# Mutating a minibinder against a bacterial VOC family protein

The target is a bacterial VOC family protein.

Target sequence: MPAQLNHTIVWCHDKMQSSAFVADILGLPAPRQFMHFQVVDLDNGVSLDFMEKEGDVALQRYAFLIGEDEFDTVFERISAAGPYWADPPCSKPGEINRHDGGRGVYFADPNGHLLEVITRPYG

Starting binder sequence: GEDDIEVLWESDNQYAVKFKGKYYLVFRMSKDSYLVVTYDKFGNGTKRKLKATADNLLEKLAEFLQ

Co-folded model of the target and the binder:
């Protein structure tokens, strides 16, 4: 079997808040507890393992591929949760992009991690 | 001064502001602590902690961003 990403850690200040944010935005099942993680299962079998730490949380980036038919519903949640942007450097909010023939939008999680949903892969 | 801050987005726990031509995202971490974040053109973020309350946030933020 070709190599596939199985899971990765998302560092955060509050794992309950951070995991719920991502699950709610993407319309995924509620996070589950596993060891010290709150786990968000993505539809492709990858999990995001949210781990709390005190002090500095280095900023991470995540992009999620979603269906074009899901974009409007996900975008409603993104726009209700906070500012959103078409592209870095994330200056004036309130726009989406149409790169690569799809739609895309950037937004921040509660830690300042820069998240993105897109309907078509870049490139 | 705090007069130089333009609030572009505001909720109970999050702000997007413009200060002297630059844009910042501000998260409330606690009653007296905020996180101030910017992103570069590649999406790389930097963050700094700010001690402030909701009542004095804009004043403290203006001092902080000088």
């Amino acid at each position: 079997m070709p190599a596939q990403l199985n899971h990765t850690i998302v560092w955060c200040h509050d794992k309950m808040q951070s995991s719920a944010f991502v699950a709610d935005i993407l319309g995924l099942p509620a996070p589950r507890q596993f060891m010290h993680f709150q786990v968000v299962d993505l539809d492709n079998g990858v999990s995001l393992d949210f781990m709390e730490k005190e002090g500095d949380v280095a900023l991470q980036r995540y992009a999620f591929l979603i269906g074009e038919d899901e974009f409007d519903t996900v975008f409603e949640r993104i726009s209700a949760a906070g500012p959103y942007w078409a592209d870095p450097p994330c200056s004036k909010p309130g726009e989406i992009n149409r790169h690569d023939g799809g739609r895309g939008v950037y937004f921040a999680d509660p830690n300042g991690h820069l998240l993105e949903v897109i309907t078509r892969p870049y490139g | 001064g705090e007069d130089d801050i333009e609030v572009l987005w505001e909720s109970d726990n999050q702000y997007a502001v413009k200060f002297k031509g630059k844009y910042y995202l501000v998260f409330r971490m606690s009653k007296d602590s905020y996180l101030v974040v910017t992103y570069d053109k590649f999406g790389n973020g930097t963050k700094r902690k700010l001690k402030a309350t909701a009542d004095n946030l804009l004043e403290k933020l203006a001092e902080f961003l000088q």

All structures and binding outcomes here are computed predictions, not measurements.

## 1. Leu25→Asp + Phe27→Val

Both residues sit on the binder's third strand, where Leu25 rests against target Trp85 and Phe27 covers target Pro110 and Gly112. Under these mutations, predicted affinity moves sharply downward. No reliable binding arrangement emerges. A carboxylate is probably costly to bury against tryptophan, and valine may fall short of the surface the ring covered. The starting sequence remains the working design.

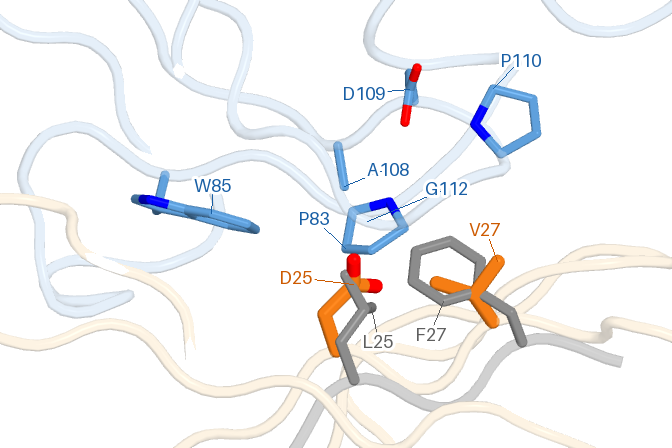
Leu25→Asp + Phe27→Val near target Trp85, Pro110 and Gly112, with old side chains gray, new ones orange and target residues blue. Here and below, any dashes link polar atoms that lie close in one sampled model; the text counts only contacts that most of the models share.

## 2. Asp40→Met + Lys41→Phe

Binder Asp40, on the fourth strand, and Lys41, in the following loop, only graze target Pro88 and Pro89. This variant's predicted affinity is lower than the working design's. Phe41 lies against target Asp87, Pro88 and Cys90, and backbone hydrogen bonding to target Arg61 shifts from binder Phe42 to Phe41 and Gly43. Binder Phe27 loses target Pro110, so the new packing may come at the expense of the existing fit.

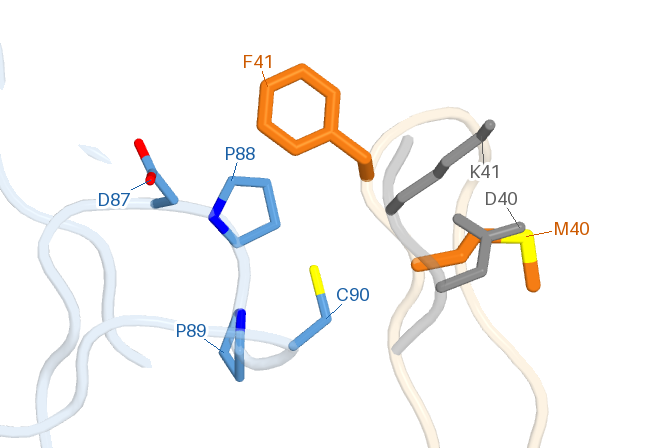
Asp40→Met + Lys41→Phe beside target Asp87, Pro88, Pro89 and Cys90.

## 3. Tyr39→Pro + Lys47→Gln

Binder Tyr39, on the fourth strand, contacts target Cys90 and Leu114 and hydrogen-bonds to the Gly112 backbone. On the fifth strand, Lys47 forms a salt bridge with target Asp56, hydrogen-bonds to the Val57 backbone and lies along Val57 and Leu59. When both mutations are introduced, the modelled complex is far weaker, with no dependable placement. Proline is a plausible cause, since it removes the ring and lacks the amide hydrogen used in strand pairing.

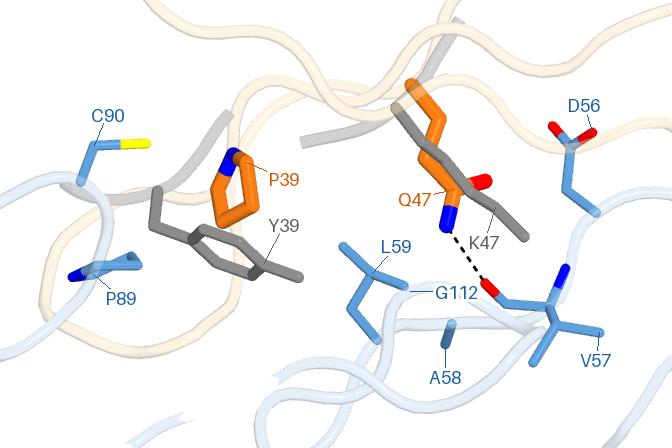
Tyr39→Pro + Lys47→Gln with target Asp56, Val57, Leu59, Cys90 and Gly112.

## 4. Gln14→Phe + Phe27→Arg

Gln14, on the binder's second strand, brushes target Ala81 and Pro83, while Phe27 covers target Pro110 and Gly112. Predicted affinity following these mutations turns out much lower. The binder's position is too uncertain to assign contacts. Flexible, charged arginine may be a poor substitute for a flat ring against proline and glycine, though added bulk at position 14 could also contribute.

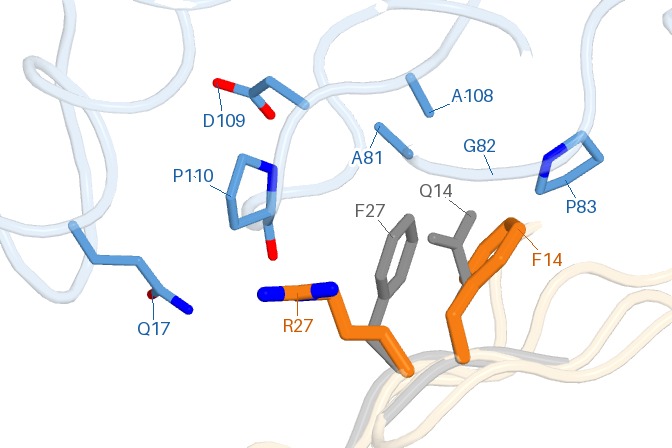
Gln14→Phe + Phe27→Arg, overlaid on the working design's pose, near target Ala81, Pro83 and Pro110.

## 5. Ala16→Leu + Tyr39→Leu

Binder Ala16, on the second strand, touches target Pro83, and Tyr39 meets target Cys90, Gly112 and Leu114. Under this pair, computed affinity falls steeply, and no convincing complex forms. Leucine keeps position 39 hydrophobic but lacks tyrosine's reach and hydroxyl, which may explain the loss. Crowding at position 16 cannot be excluded.

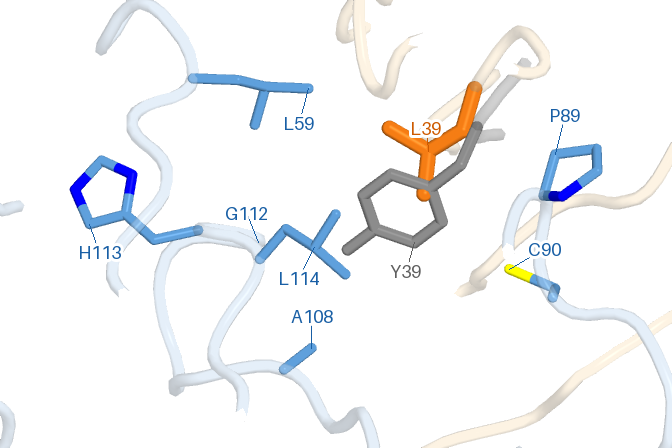
Tyr39→Leu among target Pro89, Cys90, Gly112 and Leu114.

## 6. Tyr39→Pro + Lys41→Glu

Binder Tyr39 reaches the backbone of target Gly112, whereas Lys41 only skims target Pro88 and Pro89. Compared with the working design, this variant has far lower predicted affinity and no settled orientation. Pro39 has now fared badly alongside different mutations, which points toward the proline more than the charge reversal in the loop.

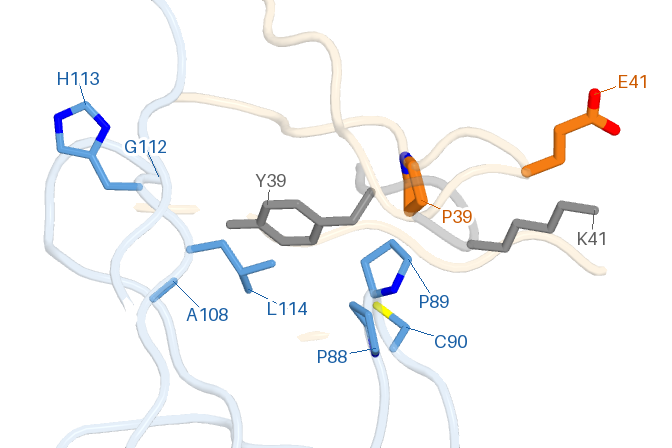
Tyr39→Pro + Lys41→Glu near target Pro88, Pro89, Gly112 and Leu114.

## 7. Tyr23→Phe + Gly45→Leu

Tyr23, on the binder's third strand, leans on target Ser91 and Lys92, and Gly45, on the fifth, just reaches target Leu59. With these mutations in place, the complex is predicted to be much weaker. Its geometry is unreliable, so contacts offer no explanation. Leucine might not fit where glycine sat, or the tyrosine hydroxyl might suit that polar target loop.

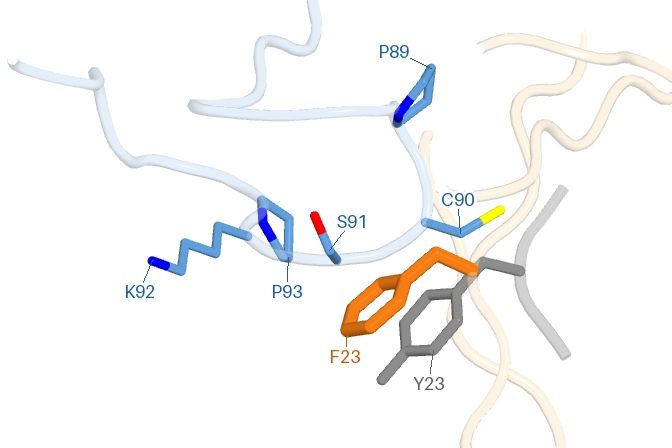
Tyr23→Phe beside target Ser91, Lys92 and Pro93.

## 8. Trp9→Tyr + Leu25→Asn

Trp9, on the binder's first strand, spans target Ala81, Gly82 and Pro83, while Leu25 meets target Trp85. Computed affinity after these mutations comes out lower. Tyr9 keeps Gly82 and Pro83 but loses Ala81, and Asn25 still touches Trp85. The smaller ring probably covers less surface, and a polar amide is likely a poorer partner for tryptophan, even though the contact survives.

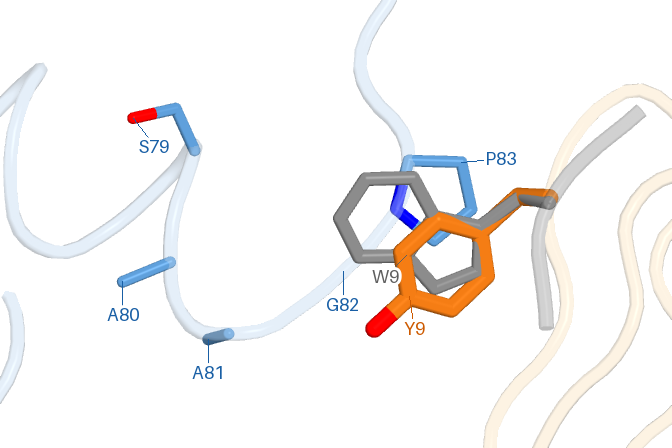
Trp9→Tyr against target Ala81, Gly82 and Pro83.

## 9. Asn13→Asp + Met29→Arg

Binder Asn13 sits in a loop without lasting target contact, and Met29, on the third strand, rests on target His13. Under these mutations, predicted affinity moves upward. Asp13 only grazes target Gln17, as Arg29 does target Gly55, so contacts do not explain the gain. Charged side chains may simply suit this edge of the interface. Both mutations enter the working design.

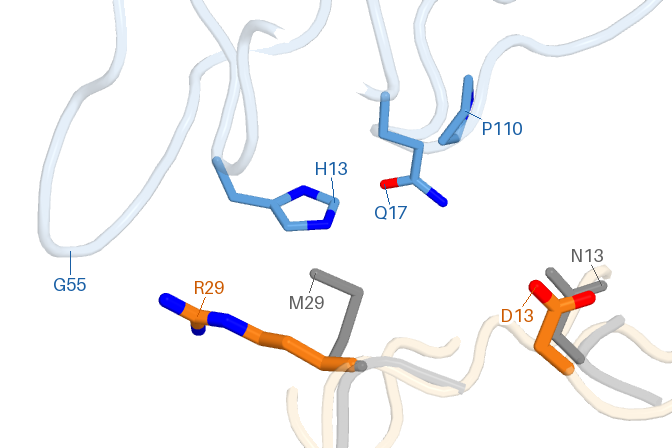
Asn13→Asp + Met29→Arg with target His13, Gln17, Gly55 and Pro110.

## 10. Phe19→Tyr + Lys47→Gln

Binder Phe19, on the second strand, has no consistent target partner, while Lys47 engages target Asp56, Val57 and Leu59. The variant's predicted affinity seems about the same as the working design's. Gln47 retains the Val57 backbone hydrogen bond and the Leu59 contact, and binder Lys49 takes over the salt bridge to Asp56. That handover may make the charge at position 47 dispensable. The variant is not kept.

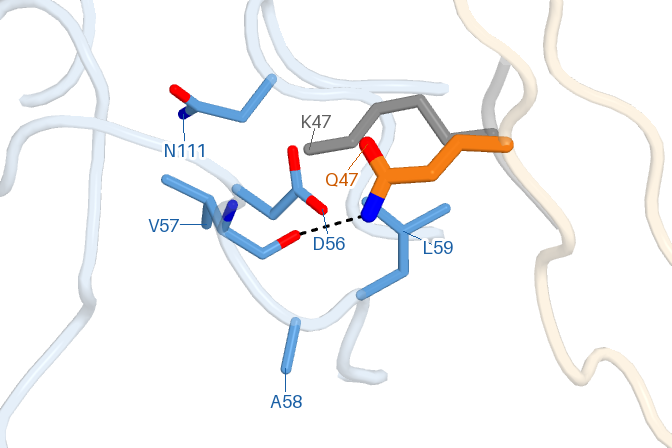
Lys47→Gln beside target Asp56, Val57 and Leu59.

## 11. Gln14→Met + Ala16→Met

Binder Gln14 lightly contacts target Ala81 through Pro83, and Ala16 sits against Pro83. When the methionines are introduced, modelled binding is essentially no different. Both touch Pro83, and Met16 extends to target Cys90 and Pro93. Binder Tyr23, however, trades target Ser91 and Lys92 for Cys90 and Pro93, so gains and losses may cancel. The working design is unchanged.

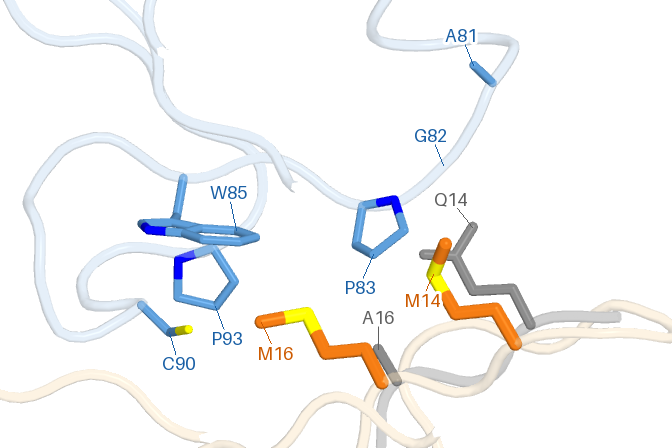
Gln14→Met + Ala16→Met near target Pro83, Cys90 and Pro93.

## 12. Trp9→Tyr + Gln14→Leu

Binder Trp9 covers the target stretch from Ala81 to Pro83, which Gln14 only brushes. Predicted affinity following this pair turns out lower. Leu14 settles against Pro83, but Tyr9 again loses Ala81, and binder Leu8 loses target Pro93. The resemblance to variant 8 suggests that tryptophan's broad ring suits this run of small residues.

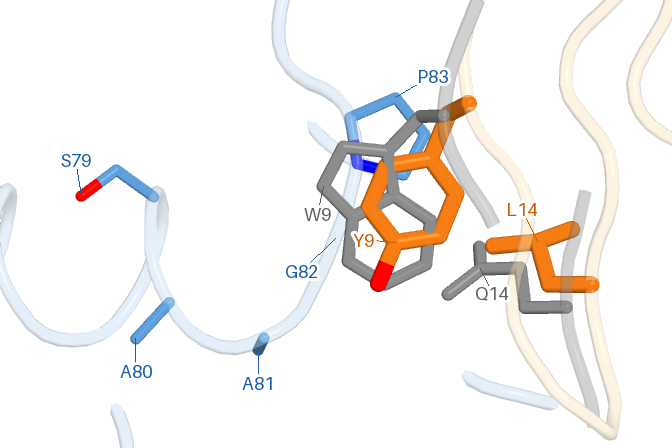
Trp9→Tyr + Gln14→Leu along target Ser79 to Pro83.

## 13. Trp9→Tyr + Tyr39→Pro

Binder Trp9 lies over target Ala81 to Pro83, and Tyr39 contacts target Cys90, Gly112 and Leu114. Under these mutations, expected affinity drops sharply, leaving no trustworthy model of the complex. The other Tyr9 variants kept a defined interface and the other Pro39 variants did not, so proline probably does most of the damage.

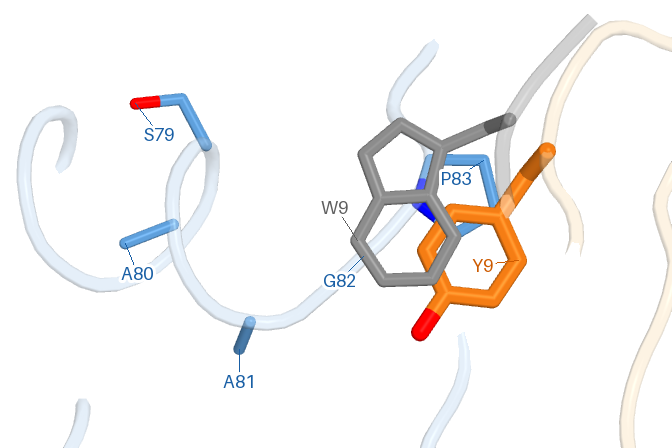
Trp9→Tyr near target Ala80, Ala81, Gly82 and Pro83.

## 14. Asp13→Ser + Tyr39→Phe

Binder Asp13 skims target Gln17, and Tyr39 hydrogen-bonds to the backbone of target Gly112. Relative to the working design, this variant's computed affinity is far lower. Ser13 has no stable contact. Phe39 still meets target Cys90 and Leu114 and adds Pro89, but the hydrogen bond is gone. Since the packing survives, the missing hydroxyl is the likeliest cause, although losing Asp13 may contribute.

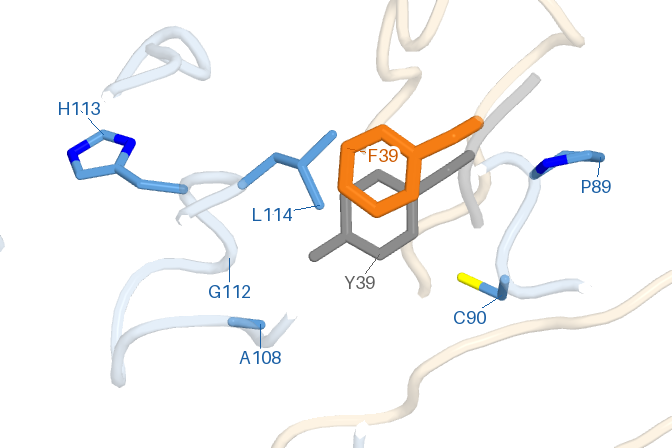
Tyr39→Phe among target Pro89, Cys90, Gly112 and Leu114.

## 15. Phe19→Tyr + Tyr23→Trp

Binder Phe19 makes no regular target contact, while Tyr23 lies against target Ser91 and Lys92. Once these mutations are introduced, the predicted complex is much weaker. Trp23 contacts target Pro93 instead, and binder Leu8 loses its hold on that proline. Tyr19 appeared harmless in variant 10, so the larger ring at position 23 probably disturbs the fit.

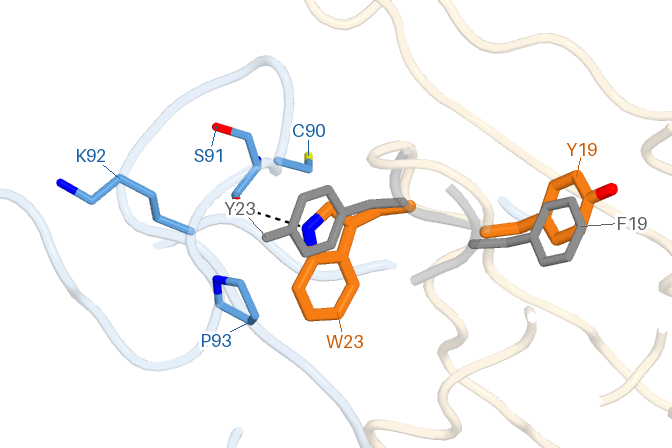
Phe19→Tyr + Tyr23→Trp with target Ser91, Lys92 and Pro93.

## 16. Leu8→Phe + Lys47→Gln

Leu8, on the binder's first strand, touches target Pro93, and Lys47 engages target Asp56, Val57 and Leu59. Predicted affinity following these mutations turns out higher. Phe8 bridges target Pro83 and Pro93, while Gln47 keeps the Val57 hydrogen bond and Leu59 contact. Binder Trp9 gains target Ala80, Tyr23 gains target Pro93, and Arg29 hydrogen-bonds to the backbone of target Pro110.

Aromatic faces stack well on proline, and Gln47 appeared neutral in variant 10, so Phe8 is a plausible source of the gain, though it is never tested alone. Both mutations join the working design.

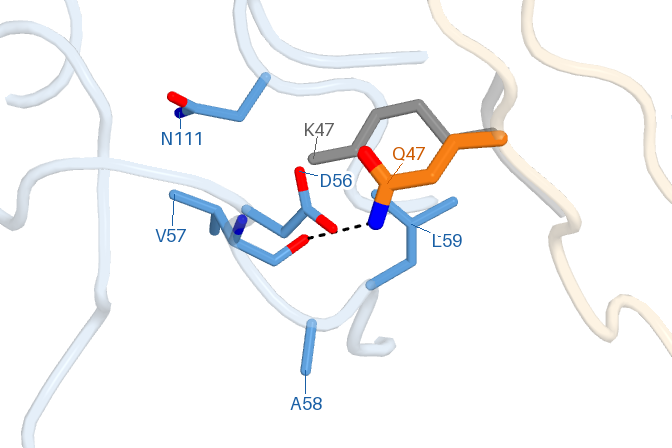
Lys47→Gln alongside target Asp56, Val57, Ala58 and Leu59.

## 17. Asp13→Glu + Phe27→Asp

Binder Asp13 just reaches target Gln17, and Phe27 covers target Pro110 and Gly112. Under this pair, modelled affinity moves downward. Glu13 finds no steady partner, Asp27 only grazes target Asp109 and Pro110, and binder Arg29 loses its hydrogen bond to Pro110. Replacing the ring with a carboxylate probably sacrifices packing and may repel Asp109. Neither mutation is kept.

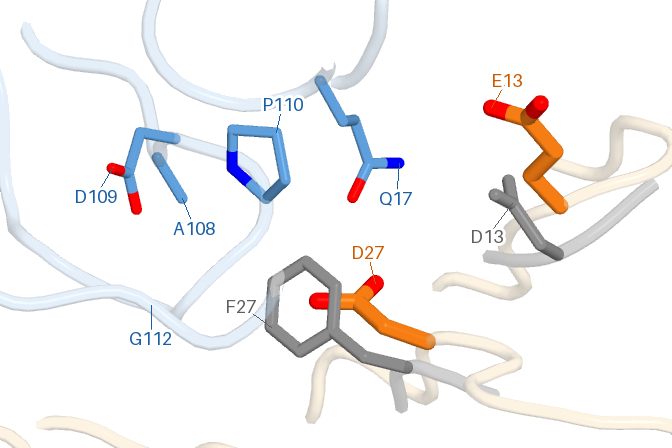
Asp13→Glu + Phe27→Asp near target Gln17, Asp109, Pro110 and Gly112.

## What this target wants from a binder

The best design is variant 16, which carries Leu8→Phe + Asn13→Asp + Met29→Arg + Lys47→Gln. It is predicted to bind far better than the starting design, with a confidently modelled interface.

Final binder sequence: GEDDIEVFWESDDQYAVKFKGKYYLVFRRSKDSYLVVTYDKFGNGTQRKLKATADNLLEKLAEFLQ

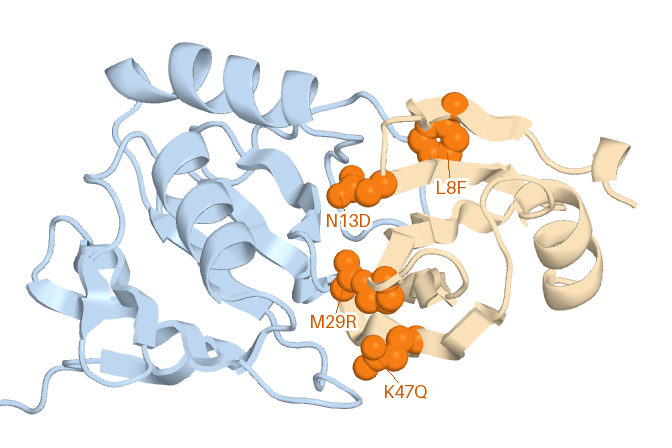
The final complex, with the target pale blue, the binder pale orange and side chains that differ from the start as orange spheres.

The predictions favor binder strands that lay aromatic side chains over the target's proline-rich loops. Binder Phe8 spans target Pro83 and Pro93, Trp9 covers target Ala80 to Pro83, Tyr23 follows target Ser91 to Pro93, and Phe27 covers target Pro110 and Gly112. Binder Ala16 and Leu25 add nonpolar contact with target Pro83 and Trp85, respectively. Tyrosine looks especially valuable at binder position 39, where it combines packing against target Leu114 with a hydrogen bond to the Gly112 backbone.

Around this core, the predictions favor polar links. Binder Arg29 and Gln47 reach the backbones of target Pro110 and Val57, the binder's Phe42 backbone meets target Arg61, and binder Lys49 pairs with target Asp56. Position 47 appears to accept lysine or glutamine.

Because every variant carries paired mutations, advice on single positions is inferred. The predictions argue against replacing binder Tyr39, especially with proline, shrinking Trp9, enlarging Tyr23, or putting polar or charged side chains at positions 25 and 27.